Minibinder side chains at the surface of a Shewanella DUF3617 protein

Target, a DUF3617 domain-containing protein from Shewanella: MQHSVHKLLLTGLIFTSPLLYAEDYDFTPGLWEITTKSEGTLIKATPEMKQMLEKSGSLKPFTYTKKACIRKFNLFDDANSEDGEKCQKNIQRINATQATFESNCTSIDSTTHTVGEYHLNGKTLTFTQESEVTEESMSIKGTLIGNGKYLGPCK

Starting binder, 64 residues: DIEEEPIRFLRLLIRNFFTIIAFFSSFNDDDDDESLSSLISELDRRLSSLISLFTEYIERRRRQ

Modelled complex:
Amino acid sequence: MQHSVHKLLLTGLIFTSPLLYAEDYDFTPGLWEITTKSEGTLIKATPEMKQMLEKSGSLKPFTYTKKACIRKFNLFDDANSEDGEKCQKNIQRINATQATFESNCTSIDSTTHTVGEYHLNGKTLTFTQESEVTEESMSIKGTLIGNGKYLGPCK
Amino acid sequence: DIEEEPIRFLRLLIRNFFTIIAFFSSFNDDDDDESLSSLISELDRRLSSLISLFTEYIERRRRQ
């Protein structure tokens, strides 16, 4: 009686599974310094309102710098919505060094459309972001242009 | 009435400012927003300046 050989090499031709990659960005976790220049532009406004907004300096450019301990490039994963506002957000990874963002938010009386482009290079980050806020026939466009640099490990 | 259009622009400006705040808020996993206090103060200064101009505009229109 010939013994049945249990499958000696059931998996002899099966290679070990390749590691499933979570695709990461070319981004060094740690302490970063993020600097932006922000400004606003009136797209649709009456002449009187345009003049007053310009006089107030409300849309004038300004620079702002923030230090942050950043563990992962997840800029938009958990951005909060205001009460009564619904947002649909989409981040698209193009490759390890480039991502785009788009969001559309609606509230009772206004809409906000945001697009962004982000370039990552290990210890540097550059980006542009534009938002358009619209109510009826009036709108403001906001822009952020900026960069980040790695300063070292978080404390 | 004569306040409707200025109030609408204030709403637009406030929402534009919130897009800036939301951008910087997305970098923090912590509840520490101390570094945002100077940003919020600058934006509040801009809002106050505009409100002052709108108040003058509305008062002028009411006197006519």

The binder began as two helices joined by an acidic loop. Its first helix lay across target strands bearing F127, V133, I140 and L144, while its second ran past target Y64 and F62 toward the helix carrying M49 and M52. All structures and binding outcomes here came from computer prediction, with nothing measured in an assay. Replacements always refer to the binder, and each round was compared with the working design, the best one up to that point.

Round 1 tried F17Y/S26D. Binder F17 had grazed target S58, and S26 had rested against target L75 and hydrogen-bonded to its backbone. The pair scored below the working design. Y17 gained a hydrogen bond to the S58 backbone, but D26 lost the one to L75. A carboxylate beside a leucine may have been a poor trade, though either replacement could have been responsible.

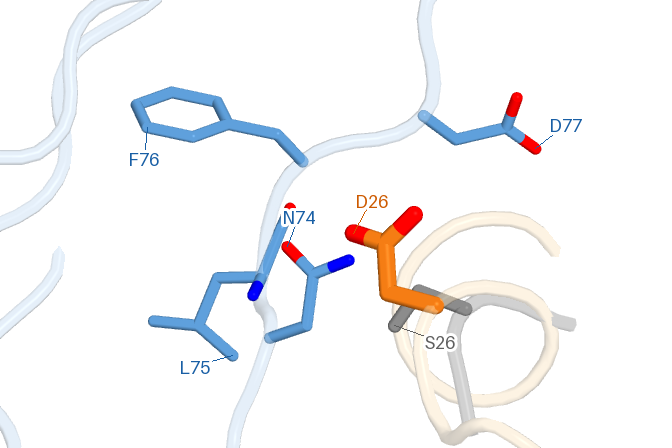
S26D near target N74, L75 and F76, with the old side chain gray, the new one orange and target residues blue. Here and below, any dashes link polar atoms that lie close in one sampled model; a bond that most other predictions lack is treated as absent in the text.

In round 2, F23H/F27W altered two aromatics: F23 had touched target L75, F127 and L144, and F27 target I34, I70 and L75. The variant came out far behind in the prediction. It could not be placed reliably on the target, so there were no new contacts to explain the loss.

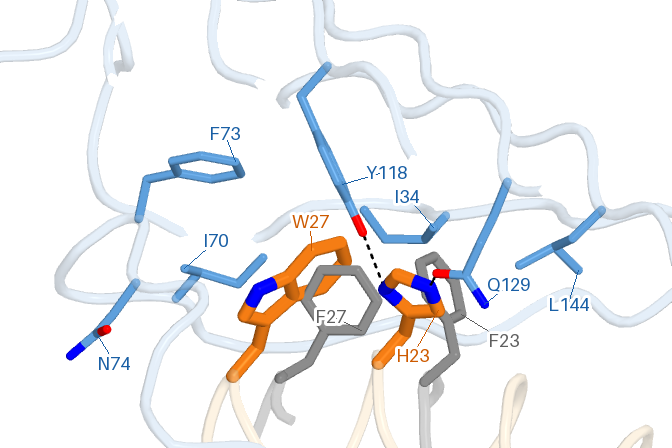
F23H and F27W with target I34, I70, Y118, Q129 and L144.

Round 3 introduced two positive charges with F9R/F18K. F9 had sat among target A45, M49, L53 and M138, whereas F18 only brushed target E82. A large predicted loss followed. K18 formed a salt bridge with E82, and R9 hydrogen-bonded to target S137 but left A45 and L53. Putting a charge into that greasy cluster probably cost more than the new polar contacts returned.

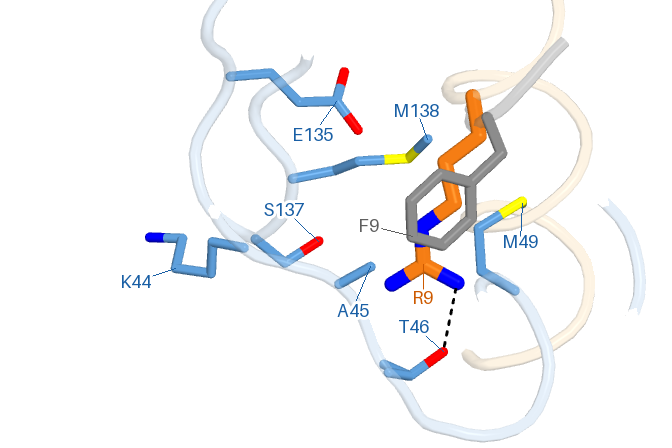
F9R among target A45, M49, S137 and M138.

F17L/F27Y came in round 4, changing the residue that skimmed target S58 and the ring against target I34, I70 and L75. It ranked far worse. The binder adopted a different pose, with Y27 against target C69 and R71 and the backbone of L17 bonded to target S38. The added hydroxyl may have suited the nonpolar patch poorly, but with the whole binder displaced the cause stayed uncertain.

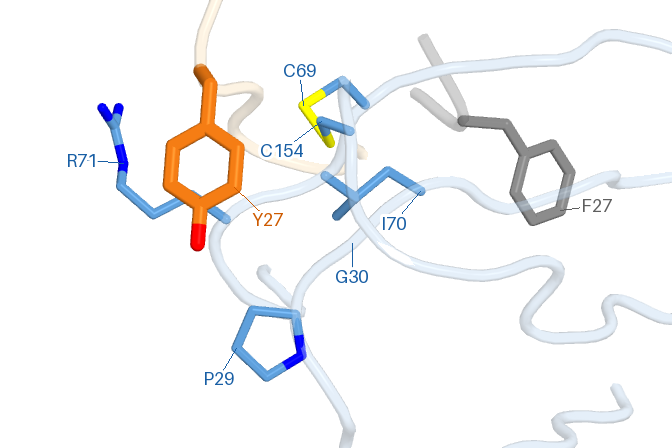
F27Y near target C69, I70 and R71, with the old binder laid onto the new pose.

Round 5 made L12K/I20F. L12 had nestled among target V133, T134, E135, M138 and I140, and I20 had touched target F62 and L144. These replacements were predicted to weaken binding greatly. The pose shifted, K12 reached toward target E85, S107 and S110, and F20 kept only L144. The lysine found polar partners, but apparently at the price of vacating a hydrophobic anchor site.

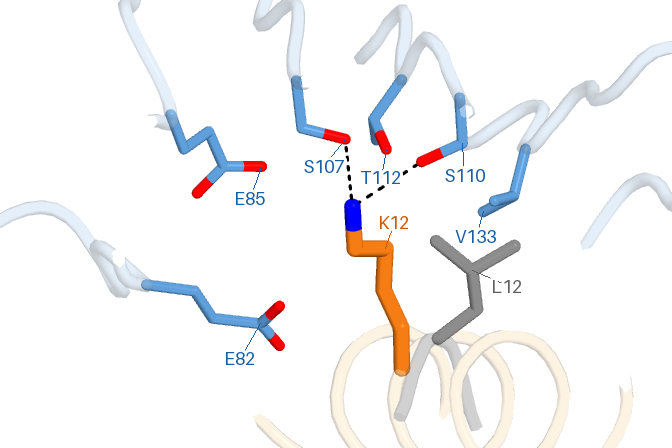
L12K near target E85, S107, S110 and V133, with the old binder laid onto the new pose.

For round 6 the replacements were P6A/R46I. P6 had only slight contact with target M49, while R46 had hydrogen-bonded to the backbone of target G57, S58 and K60 and leaned on F62. The result scored far below the working design. A6 still grazed M49, but I46 merely touched S58. An isoleucine side chain cannot donate hydrogen bonds, which made the loss of arginine's grip on this loop the likelier cause.

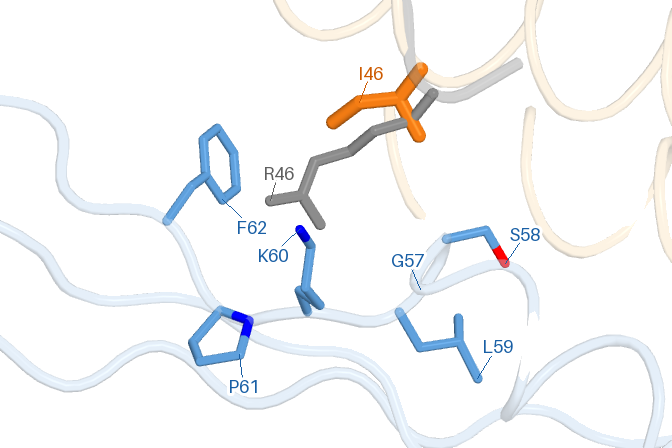
R46I beside target G57, S58, K60 and F62.

Round 7 combined D29G/L39A. D29, in the binder's loop, had no lasting target partner, and L39 lay against target F62 and Y64. The predicted loss was large, and no dependable pose emerged. Shortening the leucine would uncover those rings and glycine could loosen the loop, but the two effects could not be separated.

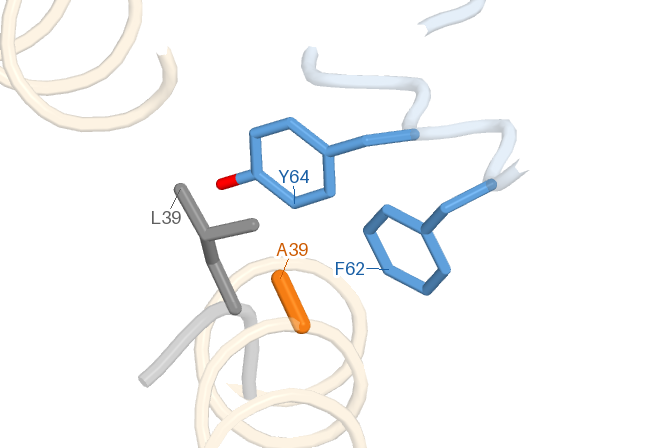
L39A beside target F62 and Y64.

Round 8 tested L13H/L50M, where L13 had touched target S58 and L50 had touched target L53 and S56. This design ranked worse. H13 reached target L53, L59 and I140, M50 kept only L53, and binder R46 lost one of its bonds to S58. Histidine's new neighbors were all nonpolar, so its broader contact may not have repaid the burial of a polar ring.

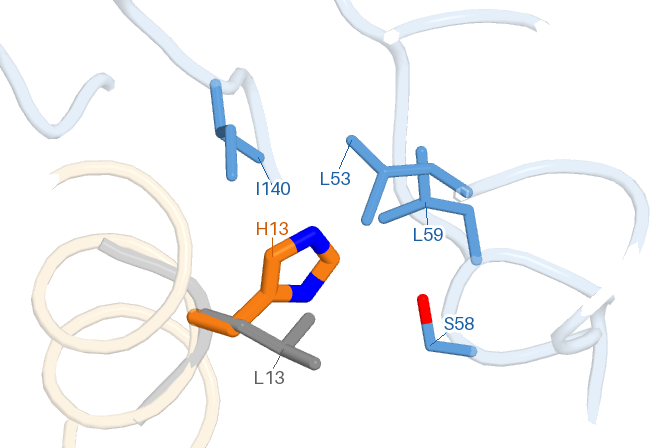
L13H with target L53, S58, L59 and I140.

In round 9, F23Q/S25K replaced the ring against target L75, F127 and L144 and a serine with no regular partner. The pair came out ahead in the prediction and became the working design. Q23 stayed against F127 and L144, reached target Q129 and hydrogen-bonded to target Y118, while K25 only skimmed target K66. Binder F27 also gained contact with Y118. A flexible amide plausibly suited this partly polar spot, though neither replacement was tested alone.

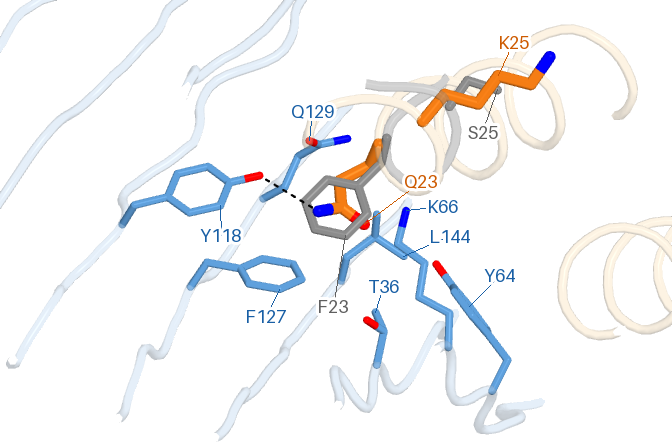
F23Q and S25K with target K66, Y118, F127, Q129 and L144.

Round 10 trimmed two hydrophobic side chains with F9L/L53V. In the working design, F9 touched target L42, A45, M49, L53 and M138, and the binder's own L53 touched target M52, K55 and S56. This brought a predicted gain, and both replacements were carried forward. L9 retained target L42, L53 and M138, and V53 kept the same partners. Binder P6 gained target M52, and binder E56 formed a salt bridge with target K55. Smaller side chains that stayed nonpolar may have let both helices settle more closely.

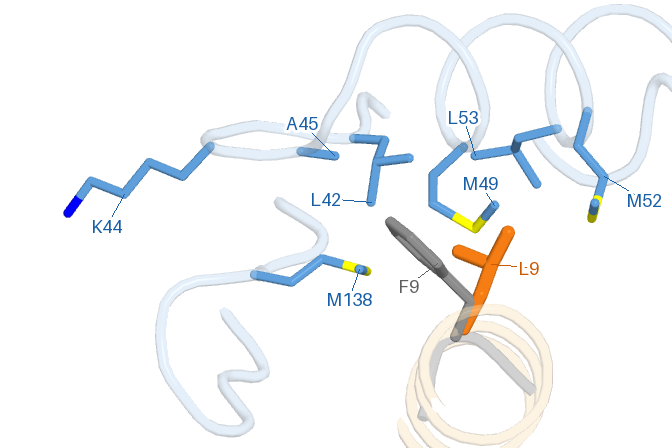
F9L among target L42, A45, M49, L53 and M138.

R11F/Q23F, in round 11, put phenylalanine back at position 23. R11 had formed salt bridges with target D109 and E135, and Q23 had touched target F127, Q129 and L144. The variant scored below the working design. F11 hardly reached E135, and F23 exchanged Q129 for target T36. The result fitted a preference for glutamine at 23, but the lost salt bridges could equally have explained it.

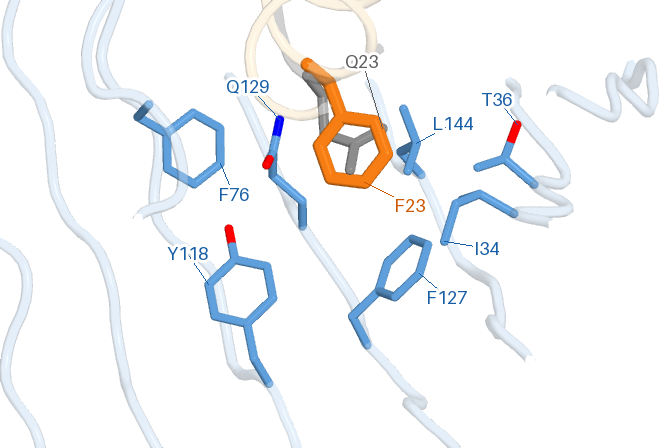
Q23F with target T36, F127, Q129 and L144.

Round 12 tried F24H/F27W. F24 had lain against target Y64 and K66, and F27 against target I34, I70, F73, Y118 and F127. The ranking was essentially unchanged, so the working design stayed. H24 preserved its contacts, and W27 filled much the same patch, losing F73 but adding target L75 and L125. Tolerance of tryptophan here cast suspicion on F23H in round 2, although the surrounding sequence had since changed.

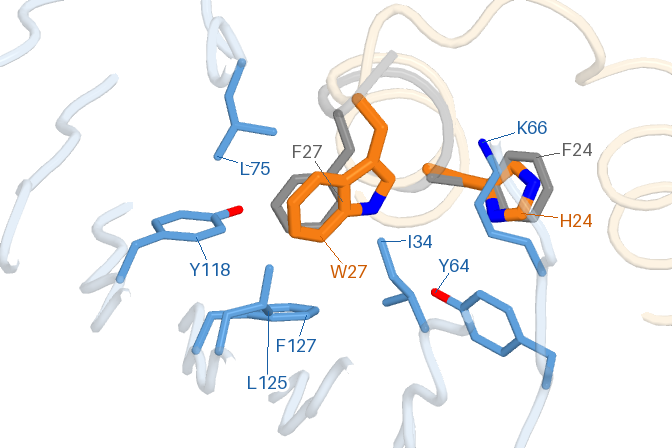
F24H and F27W with target I34, Y64, K66, L75, Y118 and F127.

Round 13 made S26A/R61Q. By then S26 only brushed target N74, L75, F76 and Y118, while R61 formed a salt bridge with target E48. The two designs scored about level, and the pair was not adopted. A26 touched F76 and made a backbone-to-backbone hydrogen bond with it, and Q61 lost steady contact. Either the salt bridge mattered little or the new bond offset it.

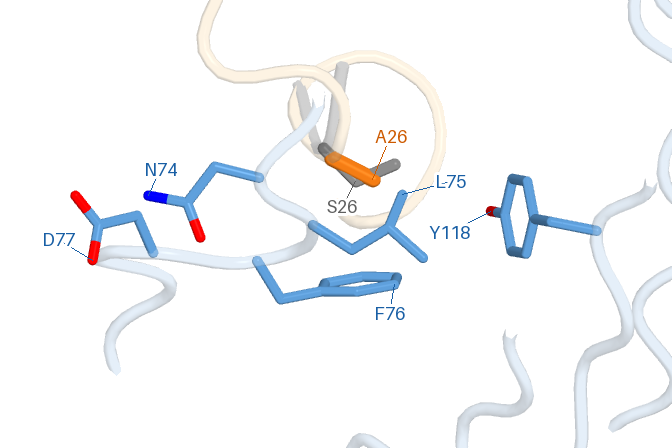
S26A near target N74, L75, F76 and Y118.

In round 14, L39I/E42K changed two neighbors of target F62, of which L39 also touched target Y64. The design fell far behind in the prediction and had no trustworthy placement. Together with round 7, this suggested that leucine's shape mattered at 39, since even its isomer appeared in a large loss. The charge reversal at 42 remained another possible cause.

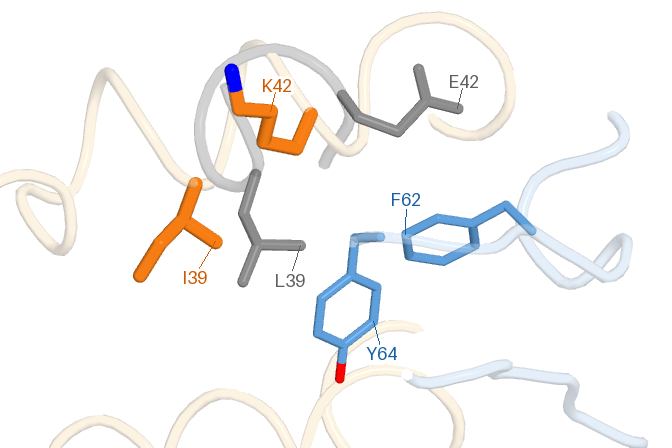
L39I and E42K near target F62 and Y64, with the variant laid onto the earlier design's pose.

Round 15 paired P6A/R15K. P6 had rested on target M49 and M52, and R15 had hydrogen-bonded to target S107 and S110 while touching V133. Predicted binding hardly moved, and neither replacement was kept. A6 only grazed M49, but K15 reproduced the arginine's contacts, suggesting that either long basic side chain could serve. The tolerance of P6A also pointed further toward R46I as the problem in round 6.

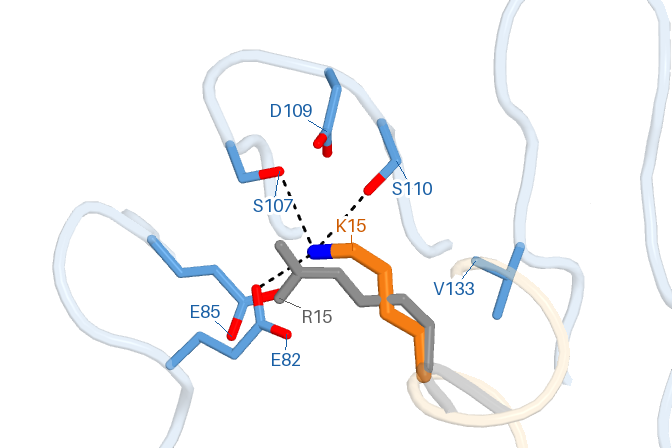
R15K with target S107, D109, S110 and V133.

P6W/S26T, in round 16, enlarged the proline against target M49 and M52 and the serine loosely touching target residues around L75. It ranked about the same and was set aside. W6 contacted M49 and T26 contacted L75. Position 6 thus seemed indifferent to size, and position 26 accepted small uncharged side chains.

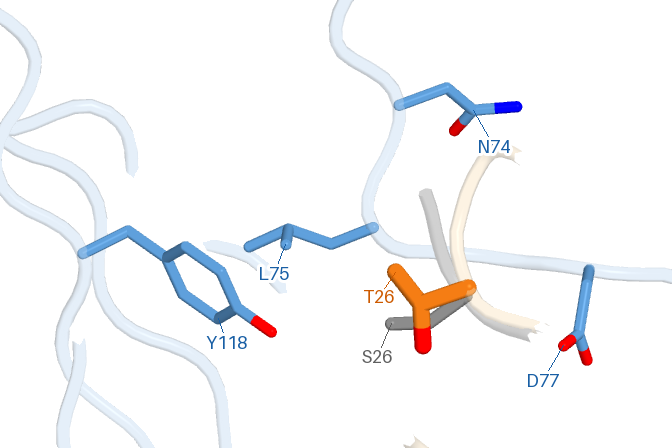
S26T near target N74, L75 and Y118.

Round 17 applied R11P/L50I to the arginine bridging target D109 and E135 and the leucine against target M52, L53 and S56. The pair was predicted to weaken binding sharply, and its position on the target was unresolved. Proline would remove the salt bridges and probably disrupt the first helix, though the branched isoleucine may also have fitted poorly.

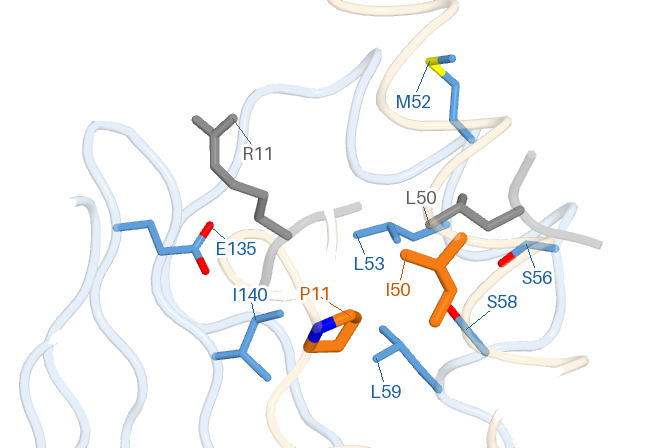
R11P and L50I with target M52, L53, S56 and E135.

The best design overall came from round 10 and carried F9L/F23Q/S25K/L53V. It ranked far better than the start and had a confidently predicted interface.

Final binder: DIEEEPIRLLRLLIRNFFTIIAQFKSFNDDDDDESLSSLISELDRRLSSLISVFTEYIERRRRQ

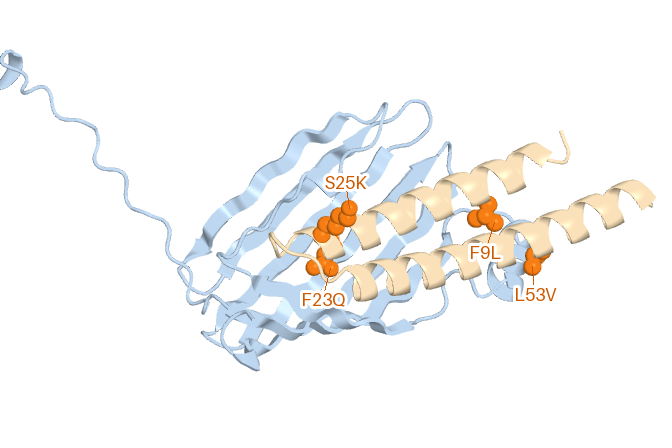
The final complex, with the target pale blue, the binder pale orange and side chains that differ from the start shown as orange spheres.

The predictions favored hydrophobic side chains of moderate size at the main anchors: binder L9 against target L42, L53 and M138, L12 against target V133 and I140, L39 against target F62 and Y64, and L13, L50 and V53 along the target stretch from M52 to L59. Position 27 suited phenylalanine or tryptophan against target I34, I70 and F127. Among polar contacts, they favored glutamine at 23 beside target Q129, arginine at 46 for the backbone of target S58 and K60, arginine at 11 for target D109 and E135, and arginine or lysine at 15 for target S107 and S110. Positions 6, 24 and 61 appeared more forgiving.

The changes to avoid, on these predictions, were charges at 9 or 12, histidine at 13 or 23, aspartate at 26, tyrosine at 27, and giving up R11, F17, L39, R46 or L50. Because replacements always came in pairs, each of these preferences was an inference. A new salt bridge or hydrogen bond did not rescue designs that lost their hydrophobic anchoring.